Biochemist: The target is a WG repeat-containing protein from Nostoc sp.

Target sequence: MIDHKYGYINHRQKFIIPPYFDMARNFSHGLAAVNVSGQVSLFFGIIGGKWGYINKRGEWAIVPKFDEAGSFFNGVARVEVSGRKYYINDRGESIL

Starting minibinder: SISKVTFTKDMKLEIINSKELSEGKYHLKLIVKDKNGKESVKEIIIEAEYNEKEDIFLVKQIQ

This is the structural model for those sequences.
């Protein structure tokens, strides 16, 4: 069985995070949305799991708690919890 | 509250089919130490995408 995990390598060719996340988006605004404990589906992408955000040192900036999480754009990201969509700042605080 | 992601810092990588990473597929040799200090070697194939603006490679293990 092929393990389709995502990770990040820095410009010095060192792992920030080895292949670990079930899904991962590119860094934007110094943060990257990543999914843990999800299942990969050919038709649906990632099913289940929780999204959080890591910084460039591989540390949680926002711990996994979202059902869906977008990349940051202009300091704002769109997230979803239990069908409710809202926006957050880079500290994970709701901003309407 | 904020929780730190815990990863071993003793993981080393060697790129078998090139001297450096760029865009594309790469064969990596991983040298991993567990909590007891035991080393194991794992070989994986990754697909690397370069994020020029953030200067970071997003990698996906494909084998």
């Amino acid at each position: 069985m092929i393990d389709h995990k995502y990770g990040y390598i820095n410009h010095r060719q060192k792992f920030i995070i080895p292949p670990y996340f079930d899904m991962a988006r590119n860094f934007s605004h110094g943060l990257a949305a990543v999914n843990v404990s999800g299942q990969v589906s050919l038709f649906f992408g990632i099913i289940g799991g929780k999204w959080g955000y890591i910084n460039k040192r591989g540390e949680w900036a926002i711990v996994p708690k979202f059902d869906e999480a977008g990349s940051f754009f202009n300091g704002v990201a769109r997230v979803e919890v239990s069908g409710r969509k809202y926006y957050i700042n880079d500290r994970g605080e709701s901003i309407l | 509250s904020i929780s730190k992601v815990t990863f071993t810092k003793d993981m080393k990588l060697e790129i078998i089919n090139s001297k450096e990473l760029s865009e594309g597929k790469y064969h990596l040799k991983l040298i991993v130490k567990d909590k007891n200090g035991k080393e194991s070697v794992k070989e994986i194939i990754i697909e690397a995408e370069y994020n020029e603006k953030e200067d970071i490679f997003l990698v996906k293990q494909i084998q």

Structural biologist: All structures and outcomes here are computed predictions, untested by experiment.

Biochemist: The first mutant changes the binder's glutamate 54 to tyrosine and isoleucine 56 to tyrosine. Beneficial, detrimental or neutral?

Structural biologist: Strongly detrimental, by prediction. The loop residue Tyr54 keeps some of glutamate's contacts but loses the salt bridge to target Lys56. On strand 4, Ile56 nestles against target Tyr8, Ile16, Phe27 and Lys56, whereas tyrosine only grazes Ile9 and Asn10, perhaps too bulky to fit. Either mutation could be responsible.

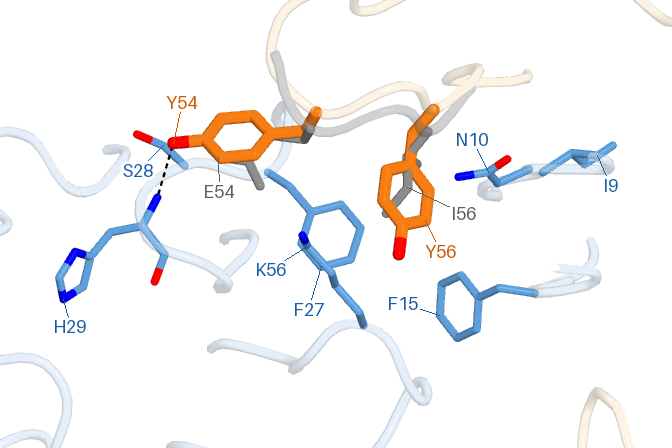
Isoleucine 56 to tyrosine and glutamate 54 to tyrosine near target Ile9, Phe27 and Lys56, with old side chains gray, new ones orange and target residues blue. Dashes in these pictures mark polar contacts in a single prediction; the text counts only contacts that most of the models share.

Biochemist: Are glutamate 54 to arginine, leucine 58 to serine and lysine 60 to arginine predicted to let the binder engage more strongly?

Structural biologist: No, far less strongly in the prediction, with no reliable pose. Arg54 would bring positive charge toward target Lys56, and serine would shorten the side chain lying against target Tyr8 and Asn26. Both are plausible costs, but inseparable from the change at 60.

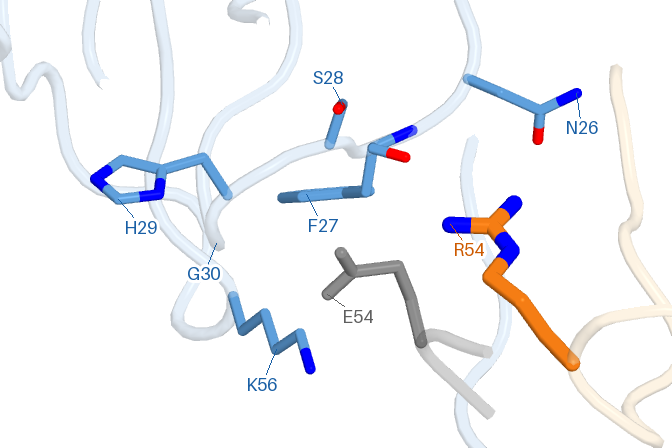
Glutamate 54 to arginine, overlaid on the earlier pose, near target Phe27, His29 and Lys56.

Biochemist: What's the effect of glutamate 20 to leucine with lysine 60 to arginine?

Structural biologist: Neutral, as modelled. On strand 1, Leu20 reaches target Ile9 while the binder's Leu21 loses it, apparently an even trade. Arg60 keeps lysine's contacts with target His4 and Tyr6 and adds a hydrogen bond to His4. The starting design remains the running best.

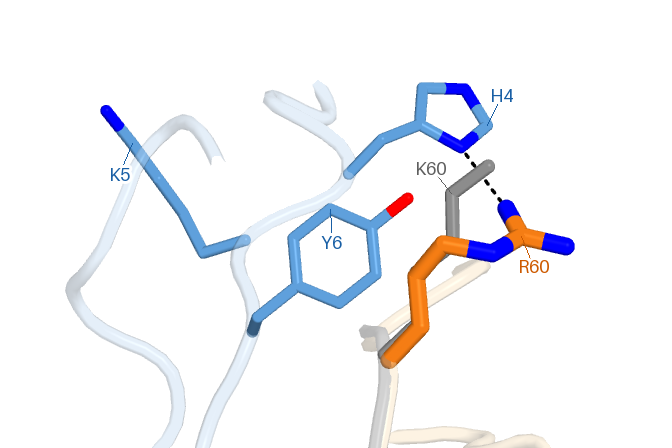
Lysine 60 to arginine beside target His4, Lys5 and Tyr6.

Biochemist: Is the isoleucine 44 to lysine mutant expected to bind less well than the running best?

Structural biologist: Yes, much weaker binding is predicted, and the complex has no dependable placement. Ile44, on strand 3, only brushes target Pro19, so contacts explain little. A charge here may disrupt the binder's own hydrophobic packing.

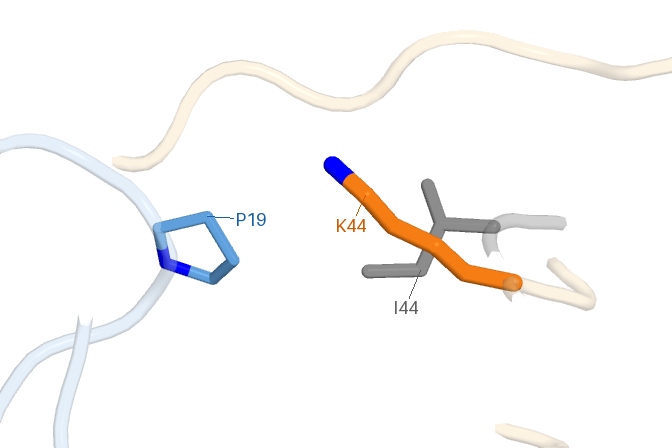
Isoleucine 44 to lysine, overlaid on the earlier pose, near target Pro19.

Biochemist: Which label suits phenylalanine 57 to tyrosine with leucine 58 to glutamine?

Structural biologist: Beneficial, the prediction says, and this becomes the running best. Tyr57 preserves strand 4's backbone pairing and packing with target Ile9. Gln58 keeps leucine's contacts, reaches target Tyr6, and hydrogen-bonds to Tyr8 and the Ala24 backbone. Those bonds may help, but contacts also shift elsewhere, and neither mutation is isolated.

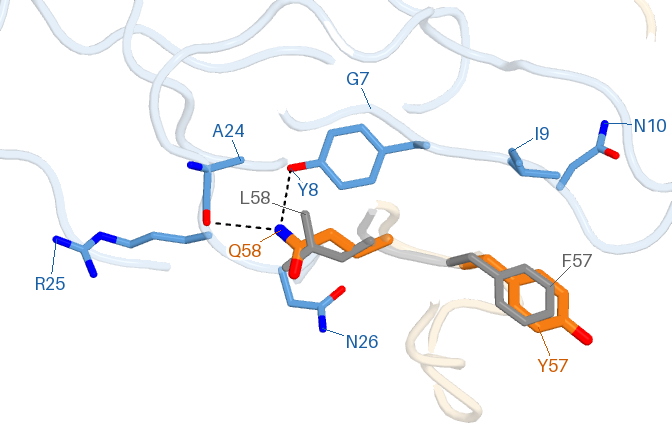
Leucine 58 to glutamine and phenylalanine 57 to tyrosine beside target Tyr8, Ile9, Ala24 and Asn26.

Biochemist: Will leucine 28 to glutamate with leucine 30 to arginine strengthen the modelled engagement?

Structural biologist: No, predicted binding is far weaker, without a trustworthy pose. Both leucines sit on strand 2 by target Phe15, with Leu30 against the ring and Leu28 skimming it and Ile9. Charges probably suit neither this greasy patch nor the binder's fold.

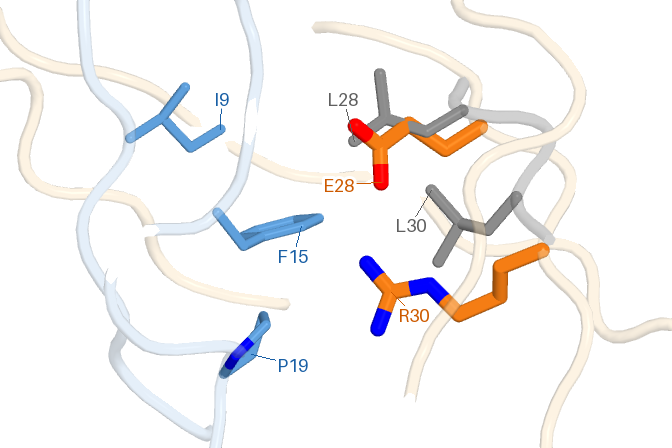
Leucine 30 to arginine and leucine 28 to glutamate near target Ile9, Phe15 and Pro19.

Biochemist: What's the effect of leucine 13 to phenylalanine, glutamate 14 to phenylalanine and glutamate 49 to proline?

Structural biologist: Strongly negative, as computed; no clear pose emerges. Leu13 rests on target Phe15 and Pro18, where a larger ring might crowd. Glu14 has no steady contact and Glu49 hardly reaches target Asn26, but proline removes a backbone hydrogen-bond donor and could distort strand 3. The culprit is uncertain.

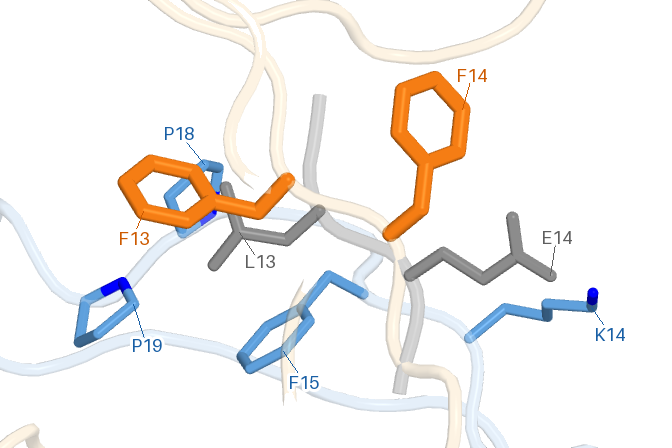
Leucine 13 to phenylalanine and glutamate 14 to phenylalanine, overlaid on the earlier pose, near target Phe15 and Pro18.

Biochemist: Is weaker binding predicted for leucine 13 to isoleucine alone?

Structural biologist: No, better binding is predicted, and it becomes the running best. This loop position meets target Phe15 and Pro18 either way, so the contacts don't explain the gain. Branching closer to the backbone may steady the loop.

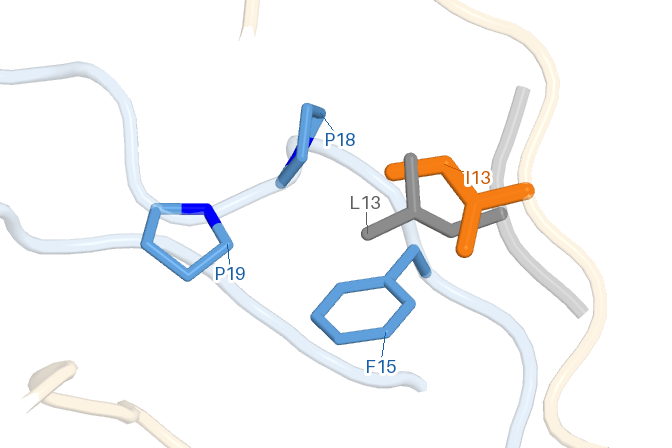
Leucine 13 to isoleucine beside target Phe15, Pro18 and Pro19.

Biochemist: How would you label lysine 4 to tyrosine?

Structural biologist: Highly detrimental, in the model. The loop residue Lys4 hydrogen-bonds to the target's Asp3 backbone, while tyrosine finds no steady partner. The pose shifts, with binder Phe7 leaving target Pro19 and binder Lys9 leaving Ile17 and Tyr20. Lysine may help hold this whole segment in place.

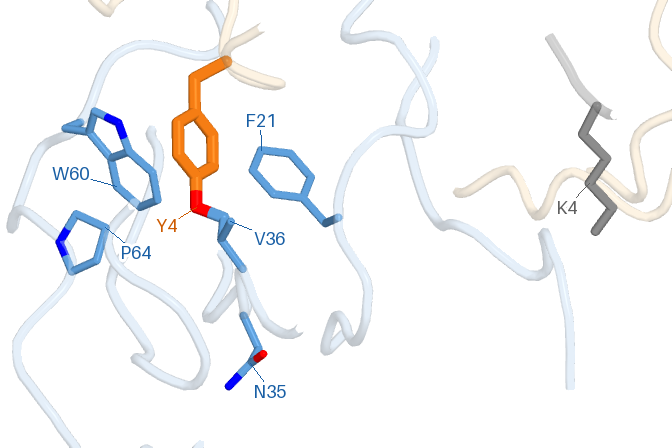
Lysine 4 to tyrosine, with the old binder overlaid on the new pose, near target Phe21, Val36 and Trp60.

Biochemist: Is glutamate 54 to lysine expected to make the binder engage more strongly?

Structural biologist: No, less strongly, by prediction. Glutamate lies against target Phe27 and Ser28, hydrogen-bonds to the His29 backbone and pairs with Lys56. Lysine merely grazes His11 and Phe27, and the binder's Asn51 loses its hold on target Asn26 and Phe27. Reversing the charge probably pushes this loop away.

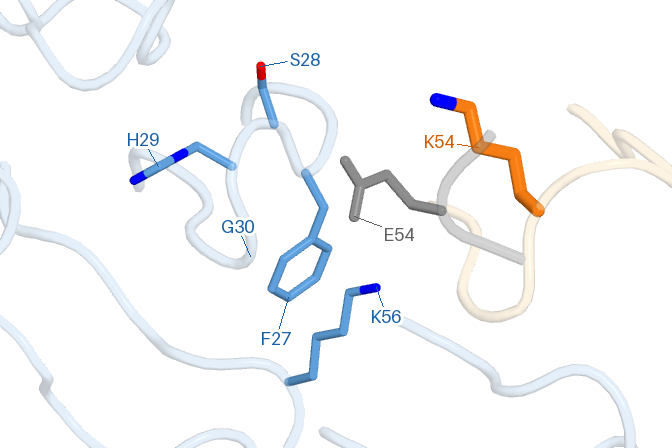
Glutamate 54 to lysine near target Phe27, Ser28, His29 and Lys56.

Biochemist: What's the effect of phenylalanine 7 to isoleucine, glutamine 58 to tyrosine and isoleucine 62 to serine?

Structural biologist: Very negative in the prediction, which settles on no pose. Phe7 covers target Pro18 and Pro19, and prolines stack well with aromatic rings. Tyr58 might not fit where glutamine bonds to target Tyr8 and Ala24. Ile62 only brushes target His4, though none of the three can be singled out.

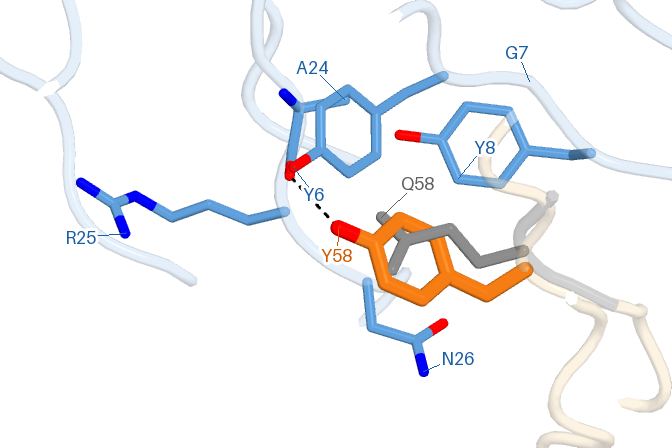
Glutamine 58 to tyrosine near target Tyr6, Tyr8, Ala24 and Asn26.

Biochemist: Would one anticipate weaker predicted binding with isoleucine 13 to proline, asparagine 17 to serine and glutamine 58 to leucine?

Structural biologist: No, better binding is expected, making this the running best. Pro13 stays against target Phe15 and Pro18 and may stiffen the loop, where binder Lys12 gains a hydrogen bond to the target's Ile16 backbone. Position 17 has no steady contact before or after. Leu58 returns to target Tyr8 and Asn26 without glutamine's hydrogen bonds, so those appear dispensable here. No single mutation can take the credit.

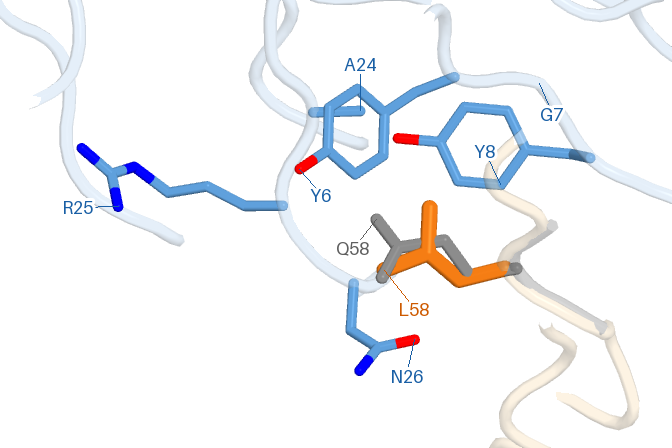
Glutamine 58 to leucine beside target Tyr6, Tyr8, Ala24 and Asn26.

Biochemist: Beneficial, detrimental or neutral for glutamate 54 to arginine alone?

Structural biologist: Detrimental, as modelled. Arginine rests on target Asn26, giving up all of glutamate's contacts. The binder's Asp55 picks up a salt bridge to target Lys56, apparently without compensating. As with lysine, positive charge seems poorly suited here.

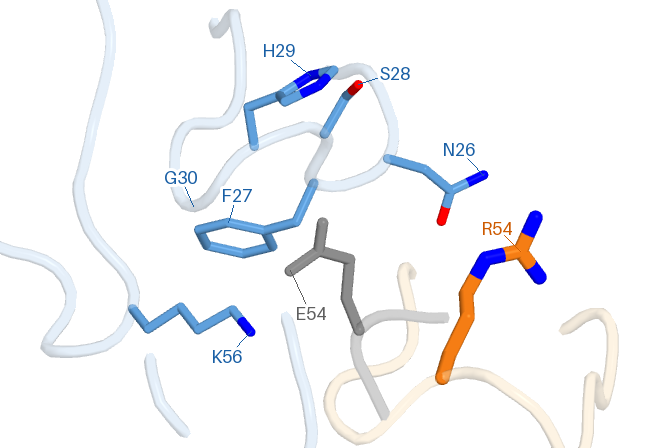
Glutamate 54 to arginine near target Asn26, Phe27 and Lys56.

Biochemist: Will phenylalanine 7 to tyrosine with isoleucine 62 to arginine tighten the computed engagement?

Structural biologist: No, predicted binding is about as strong. Tyr7 keeps a ring on target Pro18 and Pro19. Arg62 retains target His4 and adds Ile2, while binder Gln63 pairs with the target's Asp3 backbone. These extra contacts at the chain ends seem to add little, and the running best stands.

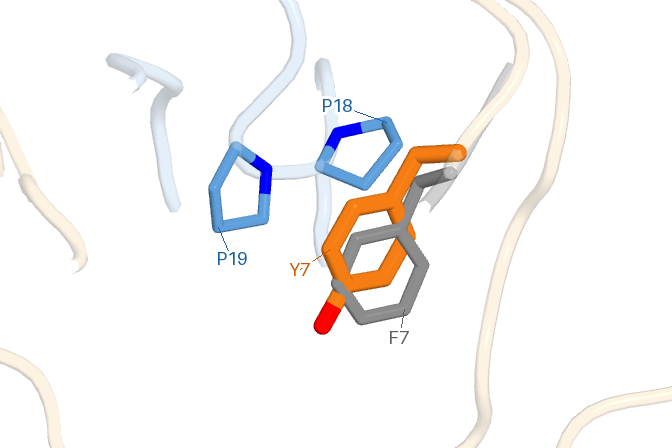
Phenylalanine 7 to tyrosine beside target Pro18 and Pro19.

Biochemist: What's the effect of phenylalanine 7 to leucine, isoleucine 56 to methionine and glutamine 61 to tyrosine?

Structural biologist: Sharply negative, by computation. Leu7 keeps target Pro19 but loses Pro18, and binder Lys9 lets go of target Ile17, Gly58 and Trp60. Met56 retains isoleucine's partners and adds target Asn10, while Tyr61 preserves glutamine's contacts. A loosened loop around 7 and 9 is a possible cause, though unisolated.

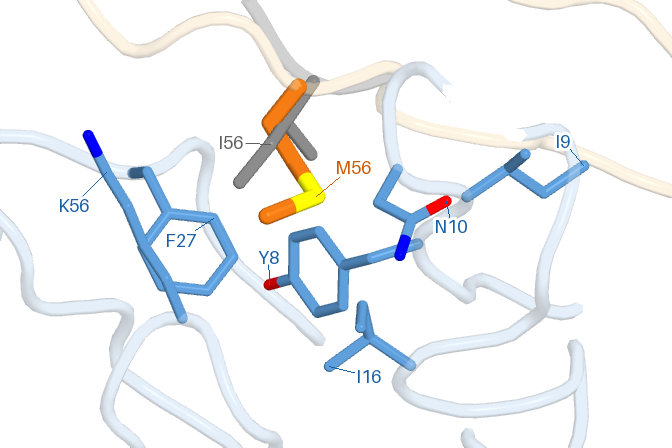
Isoleucine 56 to methionine among target Tyr8, Asn10, Ile16, Phe27 and Lys56.

Biochemist: Is weaker binding expected from lysine 9 to glutamate, glutamate 54 to methionine and glutamine 61 to phenylalanine?

Structural biologist: Yes, far weaker binding is predicted, and the pose shifts. Lys9 lies along target Ile17, Tyr20 and Trp60 and bonds to the Gly58 backbone; glutamate manages only a backbone hydrogen bond to Tyr20. Met54 still touches target Phe27 and Lys56 but cannot form a salt bridge. Phe61 adds contact with target Ile2 and Phe15, seemingly not enough to offset the losses.

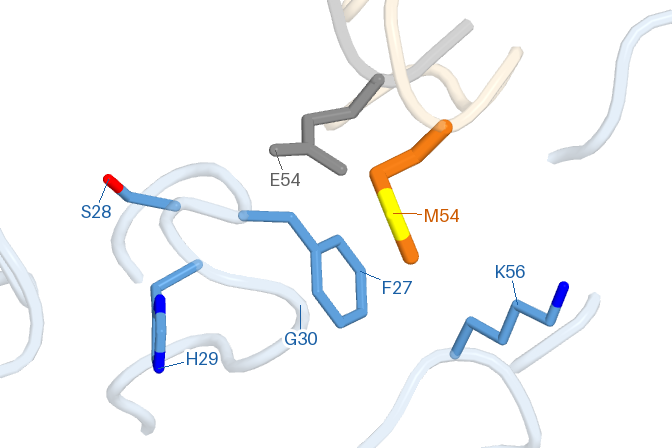
Glutamate 54 to methionine near target Phe27, Gly30 and Lys56.

Biochemist: Which label fits methionine 11 to alanine?

Structural biologist: Neutral, the prediction says. Both side chains only skim target Pro18, so methionine probably contributes little from this loop position. The running best is unchanged.

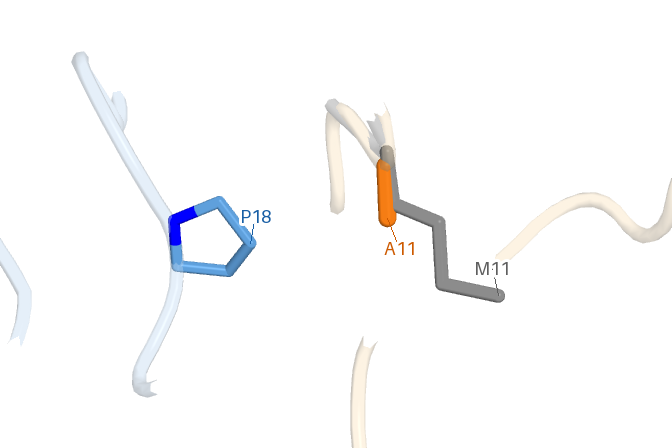
Methionine 11 to alanine near target Pro18.

Biochemist: Which design comes out best overall?

Structural biologist: The one carrying leucine 13 to proline, asparagine 17 to serine and phenylalanine 57 to tyrosine, with Leu58 restored. It is predicted to bind far better than the start, with a confidently modelled interface.

Its sequence: SISKVTFTKDMKPEIISSKELSEGKYHLKLIVKDKNGKESVKEIIIEAEYNEKEDIYLVKQIQ

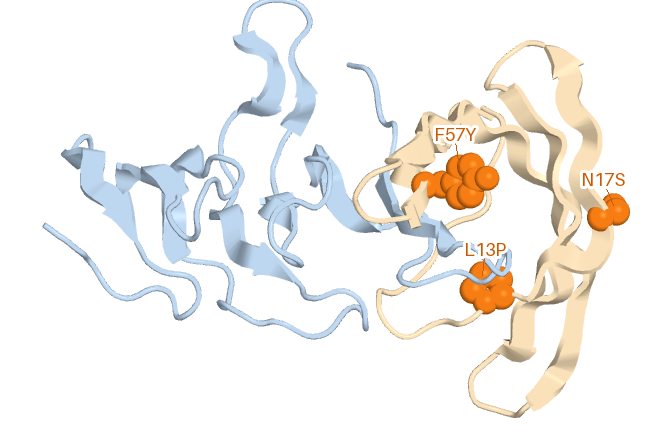
The final complex, with the target pale blue, the binder pale orange and side chains that differ from the start as orange spheres.

Biochemist: What does this target want from a binder?

Structural biologist: The predictions favor a strand that extends the target's sheet, with binder Tyr57, Val59 and Gln61 pairing through their backbones with target Ile9, Gly7 and Lys5. Along it, they favor isoleucine at 56 against target Tyr8, Ile16 and Phe27, and leucine or glutamine at 58. Just before it, they favor glutamate at 54, facing target Lys56 and the His29 backbone.

The second patch is the target's Phe15 to Tyr20 stretch. There the favored binder has an aromatic ring at 7, lysine at 9, proline or isoleucine at 13 and leucine at 30, though the evidence for 7, 9, 30 and Pro13, as for 56 and 58, comes from combined mutations. Positions 11, 20, 60 and 62 look more tolerant.

The predictions argue against positive charge at 54, lysine at 44, tyrosine in place of Lys4, and charging both Leu28 and Leu30.